# Mutations in a minibinder designed against a LytTr domain-containing protein

The target is a LytTr DNA-binding domain-containing protein from Maribacter aquivivus, possibly a single domain of the full protein. Its site combines a short helical segment with neighbouring loops and strands, and the binder is a helical chain of 94 residues. All structures and effects on binding described here are computed, not measured.

Target sequence: MLKQINIHNKGEVVILTVGDCKVDIIGGFYVQLGDFLIMLKNLKTLEIKKFRRVCIKVKSWHLFNQRSIRIFNIDIMEPGEYLIEFIKPEQVLIKRSRLPILNLLKEPINNKNLEIGLIN

Starting binder sequence: SDEALDIAKAMLALKPGEYEKEKRVLYRLVDFWYNSGEGGQERLKYVFQKNLDRMLENGVISKEDYDDIEADFKELVSKLETGEVFRLIEKNLN

Structure prediction before any mutation:
């Protein structure tokens, strides 16, 4: 499963299977997360779990023809419907270029347009 | 030490968030580019690429970072060659 979700979404139901679930932030090369978190609520059990933050330099790839950065993962132990919730999405900052001097010539990606890729 | 090489090294040594250093290096680059003529411009491109290659060979950066930095440098050079860099400085830094 691969799904694109805006980080300002107030709640979306996603269907997950047992196994690894990964989150990539879409766009850019340097990400500052601040206190940004992603929560999952299992709609059957009502259990709430927090995604685990990963080392930001572990990997990057092109998702939806845009560069993306792995930021979170979690192990899904029960399949089904989950409510995804974003905490403090306004704190996320993404730089457009890997060469720092070039970033002075470019506007950062608008925070209201930032999205994640959810991979399960 | 030569100015083209010093600028190339400075660009590659920058870390994100060193805003005042980034601005100084940018203005130093722009000044050099427009006062050095084609020979200096070509030397800058050569020494930047050579230092970038060396960083990959020595394991300082990954191949993915190498490719991204190379593409970004070509974009920067394009903005220098077209004079767009002046408009972008005025828009984003002033």
């Amino acid at each position: 499963m691969l799904k694109q979700i805006n980080i300002h979404n107030k709640g979306e139901v996603v269907i997950l299977t047992v196994g690894d679930c990964k989150v990539d932030i879409i766009g850019g090369f340097y990400v500052q997360l601040g206190d940004f978190l992603i929560m999952l609520k299992n709609l059957k059990t009502l259990e709430i779990k927090k995604f685990r933050r990963v080392c930001i330099k572990v990997k990057s790839w092109h998702l939806f023809n845009q560069r993306s950065i792995r930021i979170f993962n979690i192990d899904i132990m029960e399949p089904g419907e989950y409510l995804i919730e974003f905490i403090k999405p306004e704190q996320v900052l993404i730089k457009r270029s890997r060469l720092p001097i070039l970033n002075l010539l470019k506007e950062p990606i608008n925070n209201k347009n930032l999205e994640i890729g959810l991979i399960n | 030490s030569d100015e083209a090489l010093d600028i190339a090294k400075a660009m590659l040594a920058l870390k994100p968030g060193e805003y005042e250093k980034e601005k100084r290096v940018l203005y130093r680059l722009v000044d050099f580019w427009y006062n050095s003529g084609e020979g200096g411009q070509e030397r800058l491109k050569y020494v930047f690429q050579k230092n970038l290659d060396r960083m990959l060979e020595n394991g300082v950066i990954s191949k993915e970072d190498y490719d991204d930095i190379e593409a970004d440098f070509k974009e920067l050079v394009s903005k220098l060659e077209t004079g767009e860099v002046f408009r972008l400085i005025e828009k984003n830094l002033n």

On the target, the segment from Ser97 to Glu107 includes the hydrophobic Leu99, Pro100, Ile101, Leu102, Leu104 and Leu105. The site also takes in Phe29, Tyr30, Val58 to His62, and Arg67. Each candidate mutates the running best, initially the starting binder, and is compared with it.

## Candidate 1

Mutating glutamate 75 to alanine is predicted to weaken binding. Glu75, in the binder's fourth helix, rests against target Leu102 and forms a salt bridge with target Lys106. Alanine has no charge and hardly reaches the leucine, which probably explains the loss.

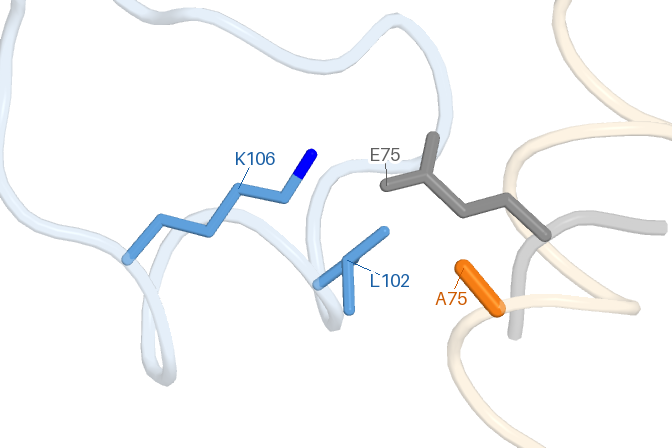
Glutamate 75 to alanine beside Leu102 and Lys106, with the old side chain gray, the new one orange and target residues blue. Dashes in these pictures mark polar contacts in a single prediction; the discussion ignores those that don't recur across predictions.

## Candidate 2

For leucine 14 to glutamine, aspartate 68 to glutamate and glutamate 75 to histidine, the computed result is a loss of binding. No reliable pose emerges. The mutations disturb loop packing on target Pro100 and Ile101, lengthen the partner of target Arg67 and remove the acid facing target Lys106; any of these could contribute.

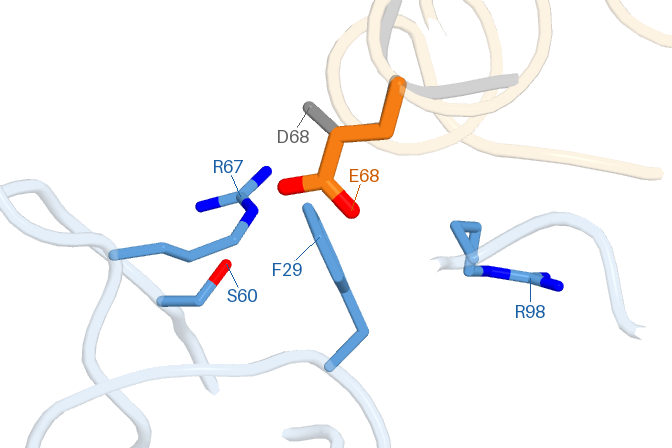
Aspartate 68 to glutamate, overlaid on the earlier pose, with target Phe29, Ser60, Arg67 and Arg98.

## Candidate 3

With aspartate 72 to isoleucine, leucine 76 to methionine and leucine 88 to alanine, predicted binding suffers greatly. The binder's placement becomes uncertain. Asp72 hydrogen-bonds to the backbone of target Arg98 and Leu99, which an isoleucine side chain cannot do. Leu76 covers target Ile101 and Leu102, and Leu88 covers target Leu105, so altered packing may also matter.

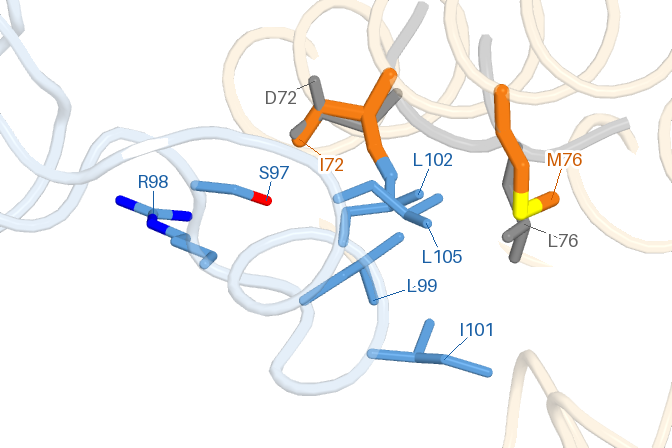
Aspartate 72 to isoleucine and leucine 76 to methionine, near target Arg98, Leu99, Ile101 and Leu102.

## Candidate 4

Aspartate 72 to phenylalanine and leucine 93 to valine are expected to make the binder far less potent. Again there is no dependable pose. Valine shortens a side chain lying on target Leu104, while phenylalanine cannot accept Asp72's backbone hydrogen bonds. Both replacements of Asp72 accompany large losses, which suggests an anchoring role, though neither is tested alone.

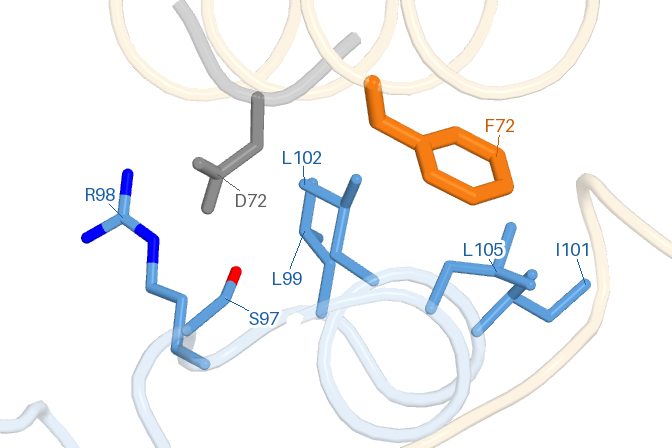
Aspartate 72 to phenylalanine, with target Ser97, Arg98, Leu99 and Leu102.

## Candidate 5

After glutamate 75 to arginine, the modelled interface is plausibly less stable. The pose is unresolved, but the mutation puts a positive charge where an acid pairs with target Lys106. Together with the alanine result, this points to a preference for negative charge here.

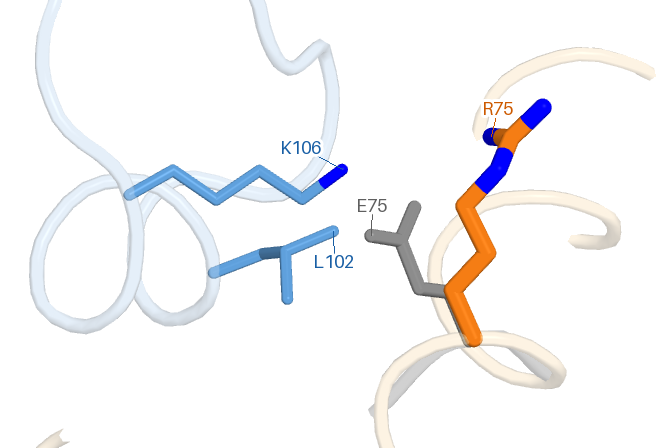
Glutamate 75 to arginine, with target Leu102 and Lys106.

## Candidate 6

Changing aspartate 68 to tyrosine is predicted to strengthen binding. This fourth-helix position gives up its salt bridge with target Arg67 but still lies against target Phe29 and Arg98. An aromatic ring may cover those side chains well enough to compensate in this setting. The candidate becomes the running best.

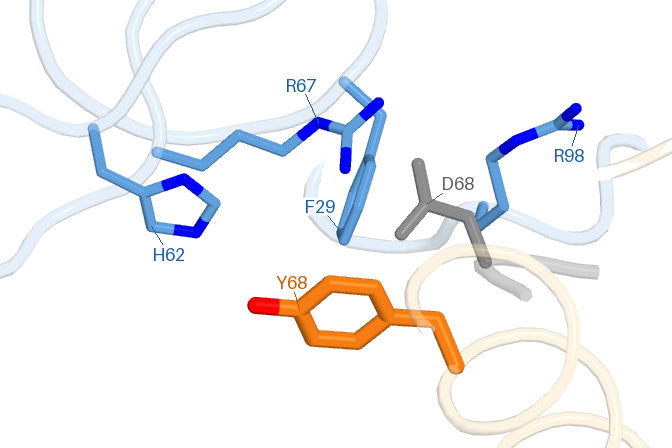
Aspartate 68 to tyrosine, with target Phe29, His62, Arg67 and Arg98.

## Candidate 7

The prediction for tyrosine 68 to phenylalanine, isoleucine 69 to lysine and leucine 93 to alanine is a large loss. No trustworthy pose is available. Lysine replaces a residue resting on target Arg98 and may repel it, alanine offers less surface to target Leu104, and phenylalanine lacks tyrosine's hydroxyl. Their effects cannot be separated.

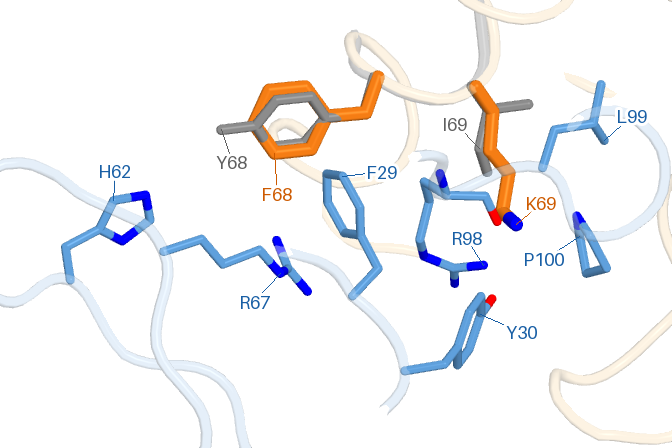
Tyrosine 68 to phenylalanine and isoleucine 69 to lysine, overlaid on the earlier pose, near target Phe29, Arg67 and Arg98.

## Candidate 8

With phenylalanine 73 to histidine and leucine 88 to methionine, computed binding improves. Either ring at 73 only grazes target Leu99, and Met88, in the fifth helix, keeps leucine's packing on target Leu105. Binder Lys79 leaves target Leu102, and binder Lys91 loses a salt bridge with target Glu107. The contacts do not explain the gain, but both mutations are carried forward.

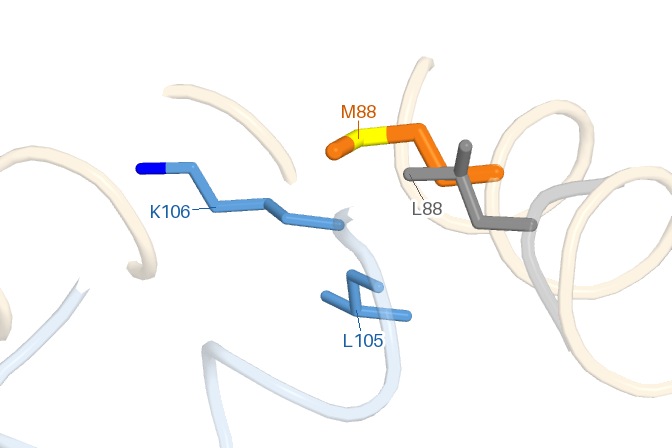
Leucine 88 to methionine, with target Leu105 and Lys106.

## Candidate 9

Proline 16 to tyrosine and glutamate 64 to glutamine are expected to leave the binder much less potent. Its pose cannot be assigned reliably. Pro16 sits in a loop against target Tyr30, and Glu64 hydrogen-bonds to target Ser60. Replacing a rigid proline with a bulky aromatic residue could reshape the loop, although this pair does not isolate the cause.

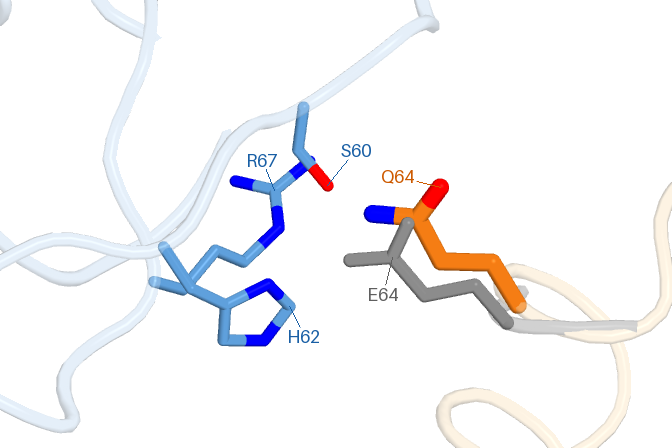
Glutamate 64 to glutamine, overlaid on the earlier pose, with target Ser60, His62 and Arg67.

## Candidate 10

After glutamate 64 to glutamine, tyrosine 68 to aspartate and lysine 79 to tyrosine, the modelled interface is plausibly far more stable. Gln64 trades a hydrogen bond for packing along target Ser60, Trp61 and His62. The restored Asp68 forms a salt bridge with target Arg67 and now hydrogen-bonds to target Ser60 and His62. Tyr79 lies on target Leu102 and hydrogen-bonds to target Lys106, where lysine had no steady contact.

Binder Asp65 also gains a bond to the target's Ser60 backbone, and binder Pro16 reaches target Val58 and Pro100. Neutralising position 64 may help the neighbouring acids settle into this polar network. All three mutations enter the running best.

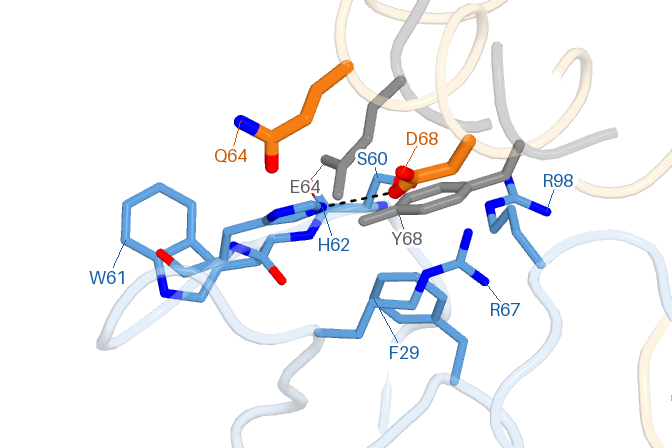
Tyrosine 68 to aspartate and glutamate 64 to glutamine, with target Ser60, Trp61, His62 and Arg67.

## Candidate 11

Mutating aspartate 68 to valine is predicted to weaken binding sharply. Valine still meets target Phe29 and Arg98, but the bonds to target Ser60, His62 and Arg67 disappear. It apparently supplies neither aspartate's polar network nor tyrosine's broad ring.

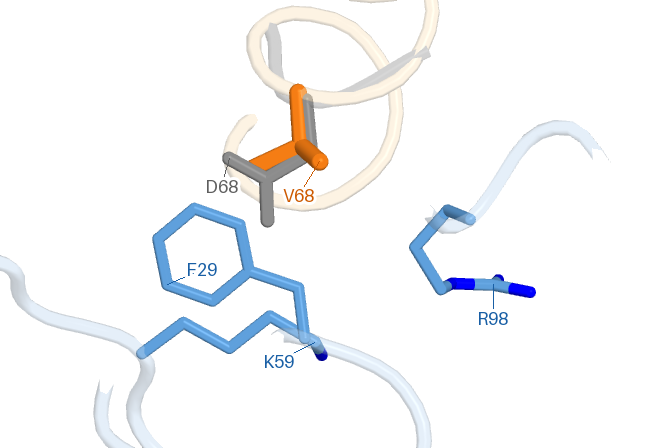
Aspartate 68 to valine, with the old binder overlaid on the new pose, near target Phe29, Lys59 and Arg98.

## Candidate 12

For lysine 23 to serine, valine 25 to isoleucine and isoleucine 89 to threonine, the computed result is essentially no change. In the second helix, Ser23 largely withdraws from target Leu104, while Ile25 preserves packing on target Ile101. Position 89 only brushes target Leu105 either way. These positions seem tolerant, and the running best stays.

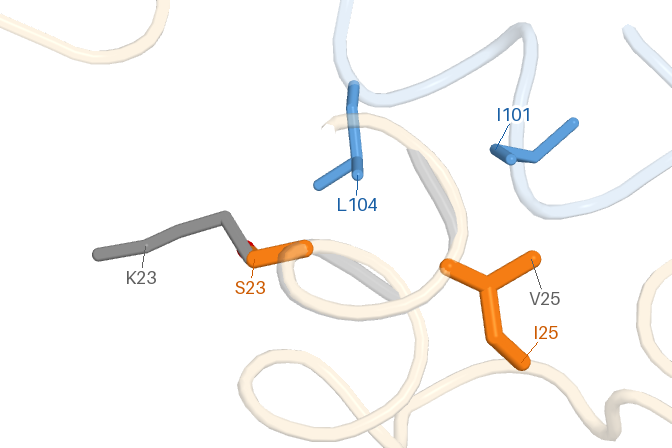
Valine 25 to isoleucine and lysine 23 to serine, with target Ile101 and Leu104.

## Candidate 13

With glutamate 22 to lysine and tyrosine 79 to histidine, predicted binding suffers badly. Lys22 retains target Leu104 and adds target Pro100, which binder Pro16 loses. His79 scarcely reaches target Leu102 and lacks the bond to target Lys106. Both the shorter ring and a charge reversal facing a largely basic site could be responsible.

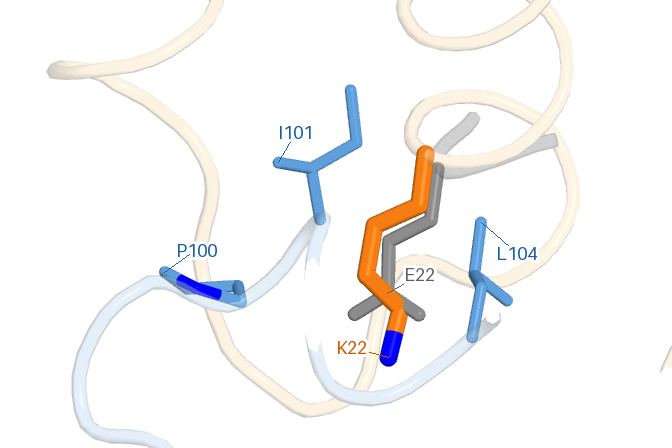
Glutamate 22 to lysine, with target Pro100, Ile101 and Leu104.

## Candidate 14

Aspartate 65 to phenylalanine is expected to make the binder far less potent. Asp65, in the fourth helix, hydrogen-bonds to the side chain and backbone of target Ser60 and pairs with target Arg98. Phenylalanine merely leans on the arginine. Binder Met11 and Pro16 also lose contacts, suggesting that the acid helps seat the whole binder.

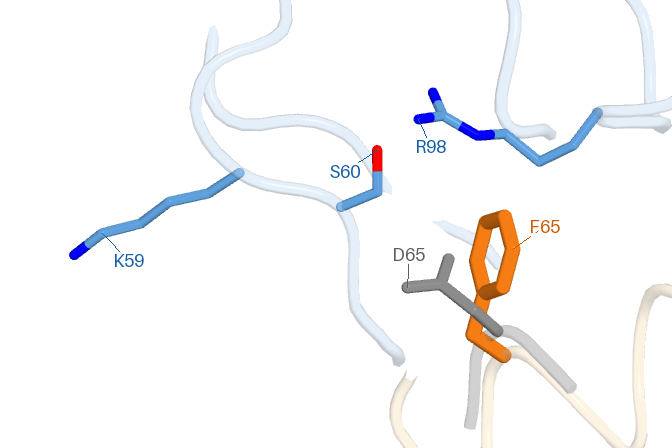
Aspartate 65 to phenylalanine, with target Lys59, Ser60 and Arg98.

## Candidate 15

After glutamate 22 to leucine, aspartate 65 to threonine and aspartate 68 to methionine, the modelled interface is plausibly much less stable. Leu22 spreads over target Pro100, Ile101 and Leu104, and Met68 reaches target Lys59 and Trp61, while Thr65 hardly meets target Arg98. The added packing appears insufficient to replace the aspartates' hydrogen bonds and salt bridges.

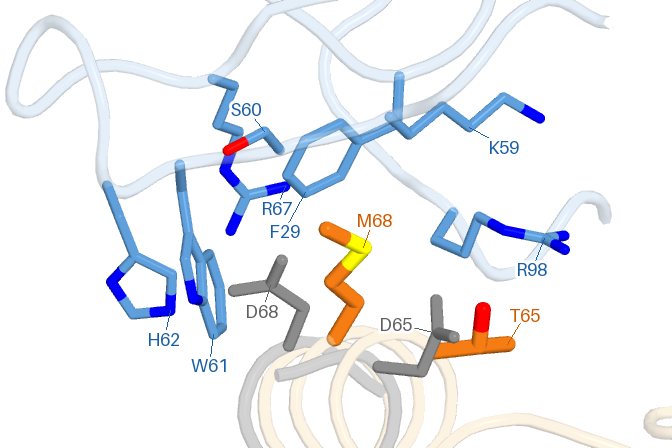
Aspartate 68 to methionine and aspartate 65 to threonine, with target Lys59, Ser60, Trp61, Arg67 and Arg98.

## Candidate 16

Reverting glutamine 64 to glutamate and aspartate 68 to tyrosine is predicted to weaken binding. Glu64 hydrogen-bonds to target Ser60 and His62, but Tyr68 only packs, and binder Asp65 loses its bond to the target's Ser60 backbone. Since Tyr79 remains, the Gln64 and Asp68 pair evidently contributes in its own right. Tyrosine's earlier advantage at 68 may depend on its neighbours.

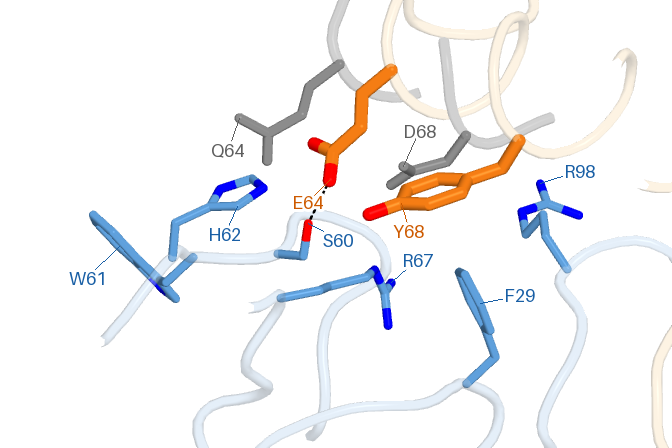
Aspartate 68 to tyrosine and glutamine 64 to glutamate, with target Phe29, Ser60, His62 and Arg67.

## Candidate 17

The prediction for aspartate 65 to lysine is a large loss of binding. The bonds to target Ser60 vanish, and a positive charge replaces the partner of target Arg98. Phenylalanine also costs heavily here, so the missing carboxylate probably matters beyond any repulsion.

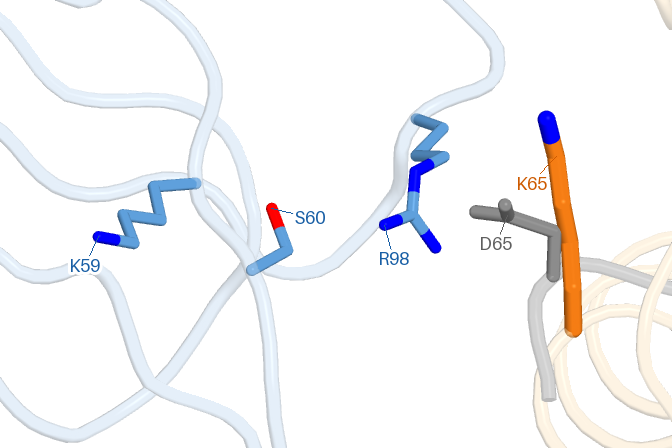
Aspartate 65 to lysine, with target Lys59, Ser60 and Arg98.

## Candidate 18

With glutamine 64 to glutamate, aspartate 68 to tyrosine and histidine 73 to phenylalanine, computed binding suffers severely. Position 68 again loses its polar bonds, and binder Phe48 leaves target Leu99. Only Phe73 distinguishes this candidate from candidate 16, so the steeper drop suggests that histidine helps. The effect may be indirect, since both rings merely skim target Leu99.

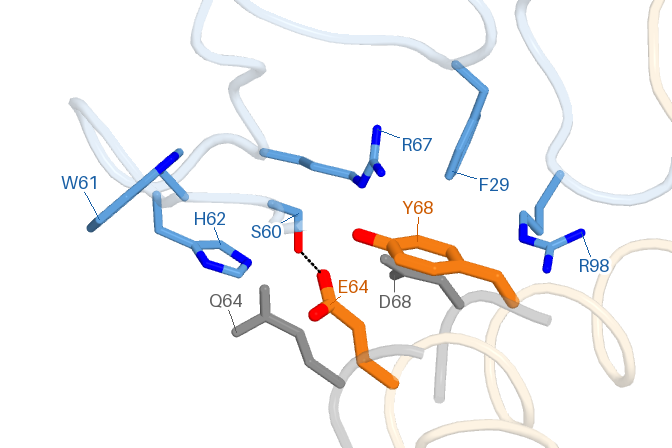
Aspartate 68 to tyrosine and glutamine 64 to glutamate, with target Ser60, Trp61, Arg67 and Arg98.

## What the target wants from a binder

Candidate 10 is the best overall, with a confidently modelled interface and far better predicted binding than the start. It differs from the starting binder at Gln64, His73, Tyr79 and Met88.

Final binder sequence: SDEALDIAKAMLALKPGEYEKEKRVLYRLVDFWYNSGEGGQERLKYVFQKNLDRMLENGVISKQDYDDIEADHKELVSYLETGEVFRMIEKNLN

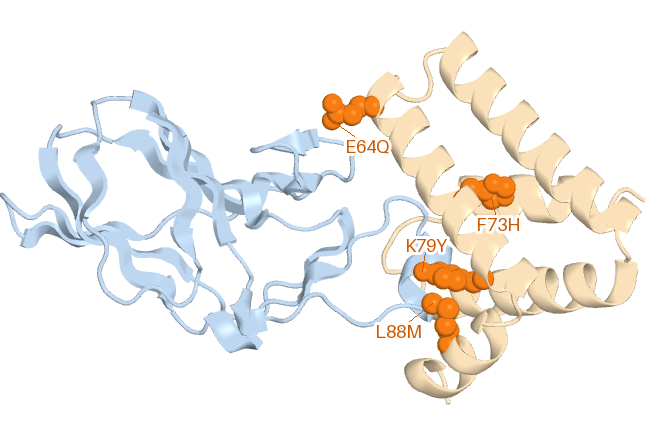
The final complex, with the target pale blue, the binder pale orange and side chains that differ from the start as orange spheres.

The predictions favor an acidic face on the binder's fourth helix. Asp65 engages target Ser60 and Arg98, Asp68 engages target Ser60, His62 and Arg67, and Glu75 pairs with target Lys106. Asp72 bonds to the target backbone at Arg98 and Leu99, though it is only tested alongside other mutations. The favored design accompanies these acids with neutral Gln64, with His73, and with Tyr79 spanning target Leu102 and Lys106.

Around this face, the models keep hydrophobic cover on the target's Leu99 to Leu105 segment, chiefly from binder Met11, Leu14, Pro16, Val25, Leu26, Phe48, Leu76, Val85, Met88 and Leu93. Positions 23, 25 and 89 appear more forgiving. The predictions disfavor positive charge at 65 or 75, and trading the aspartates' polar bonds for nonpolar packing once their network is established.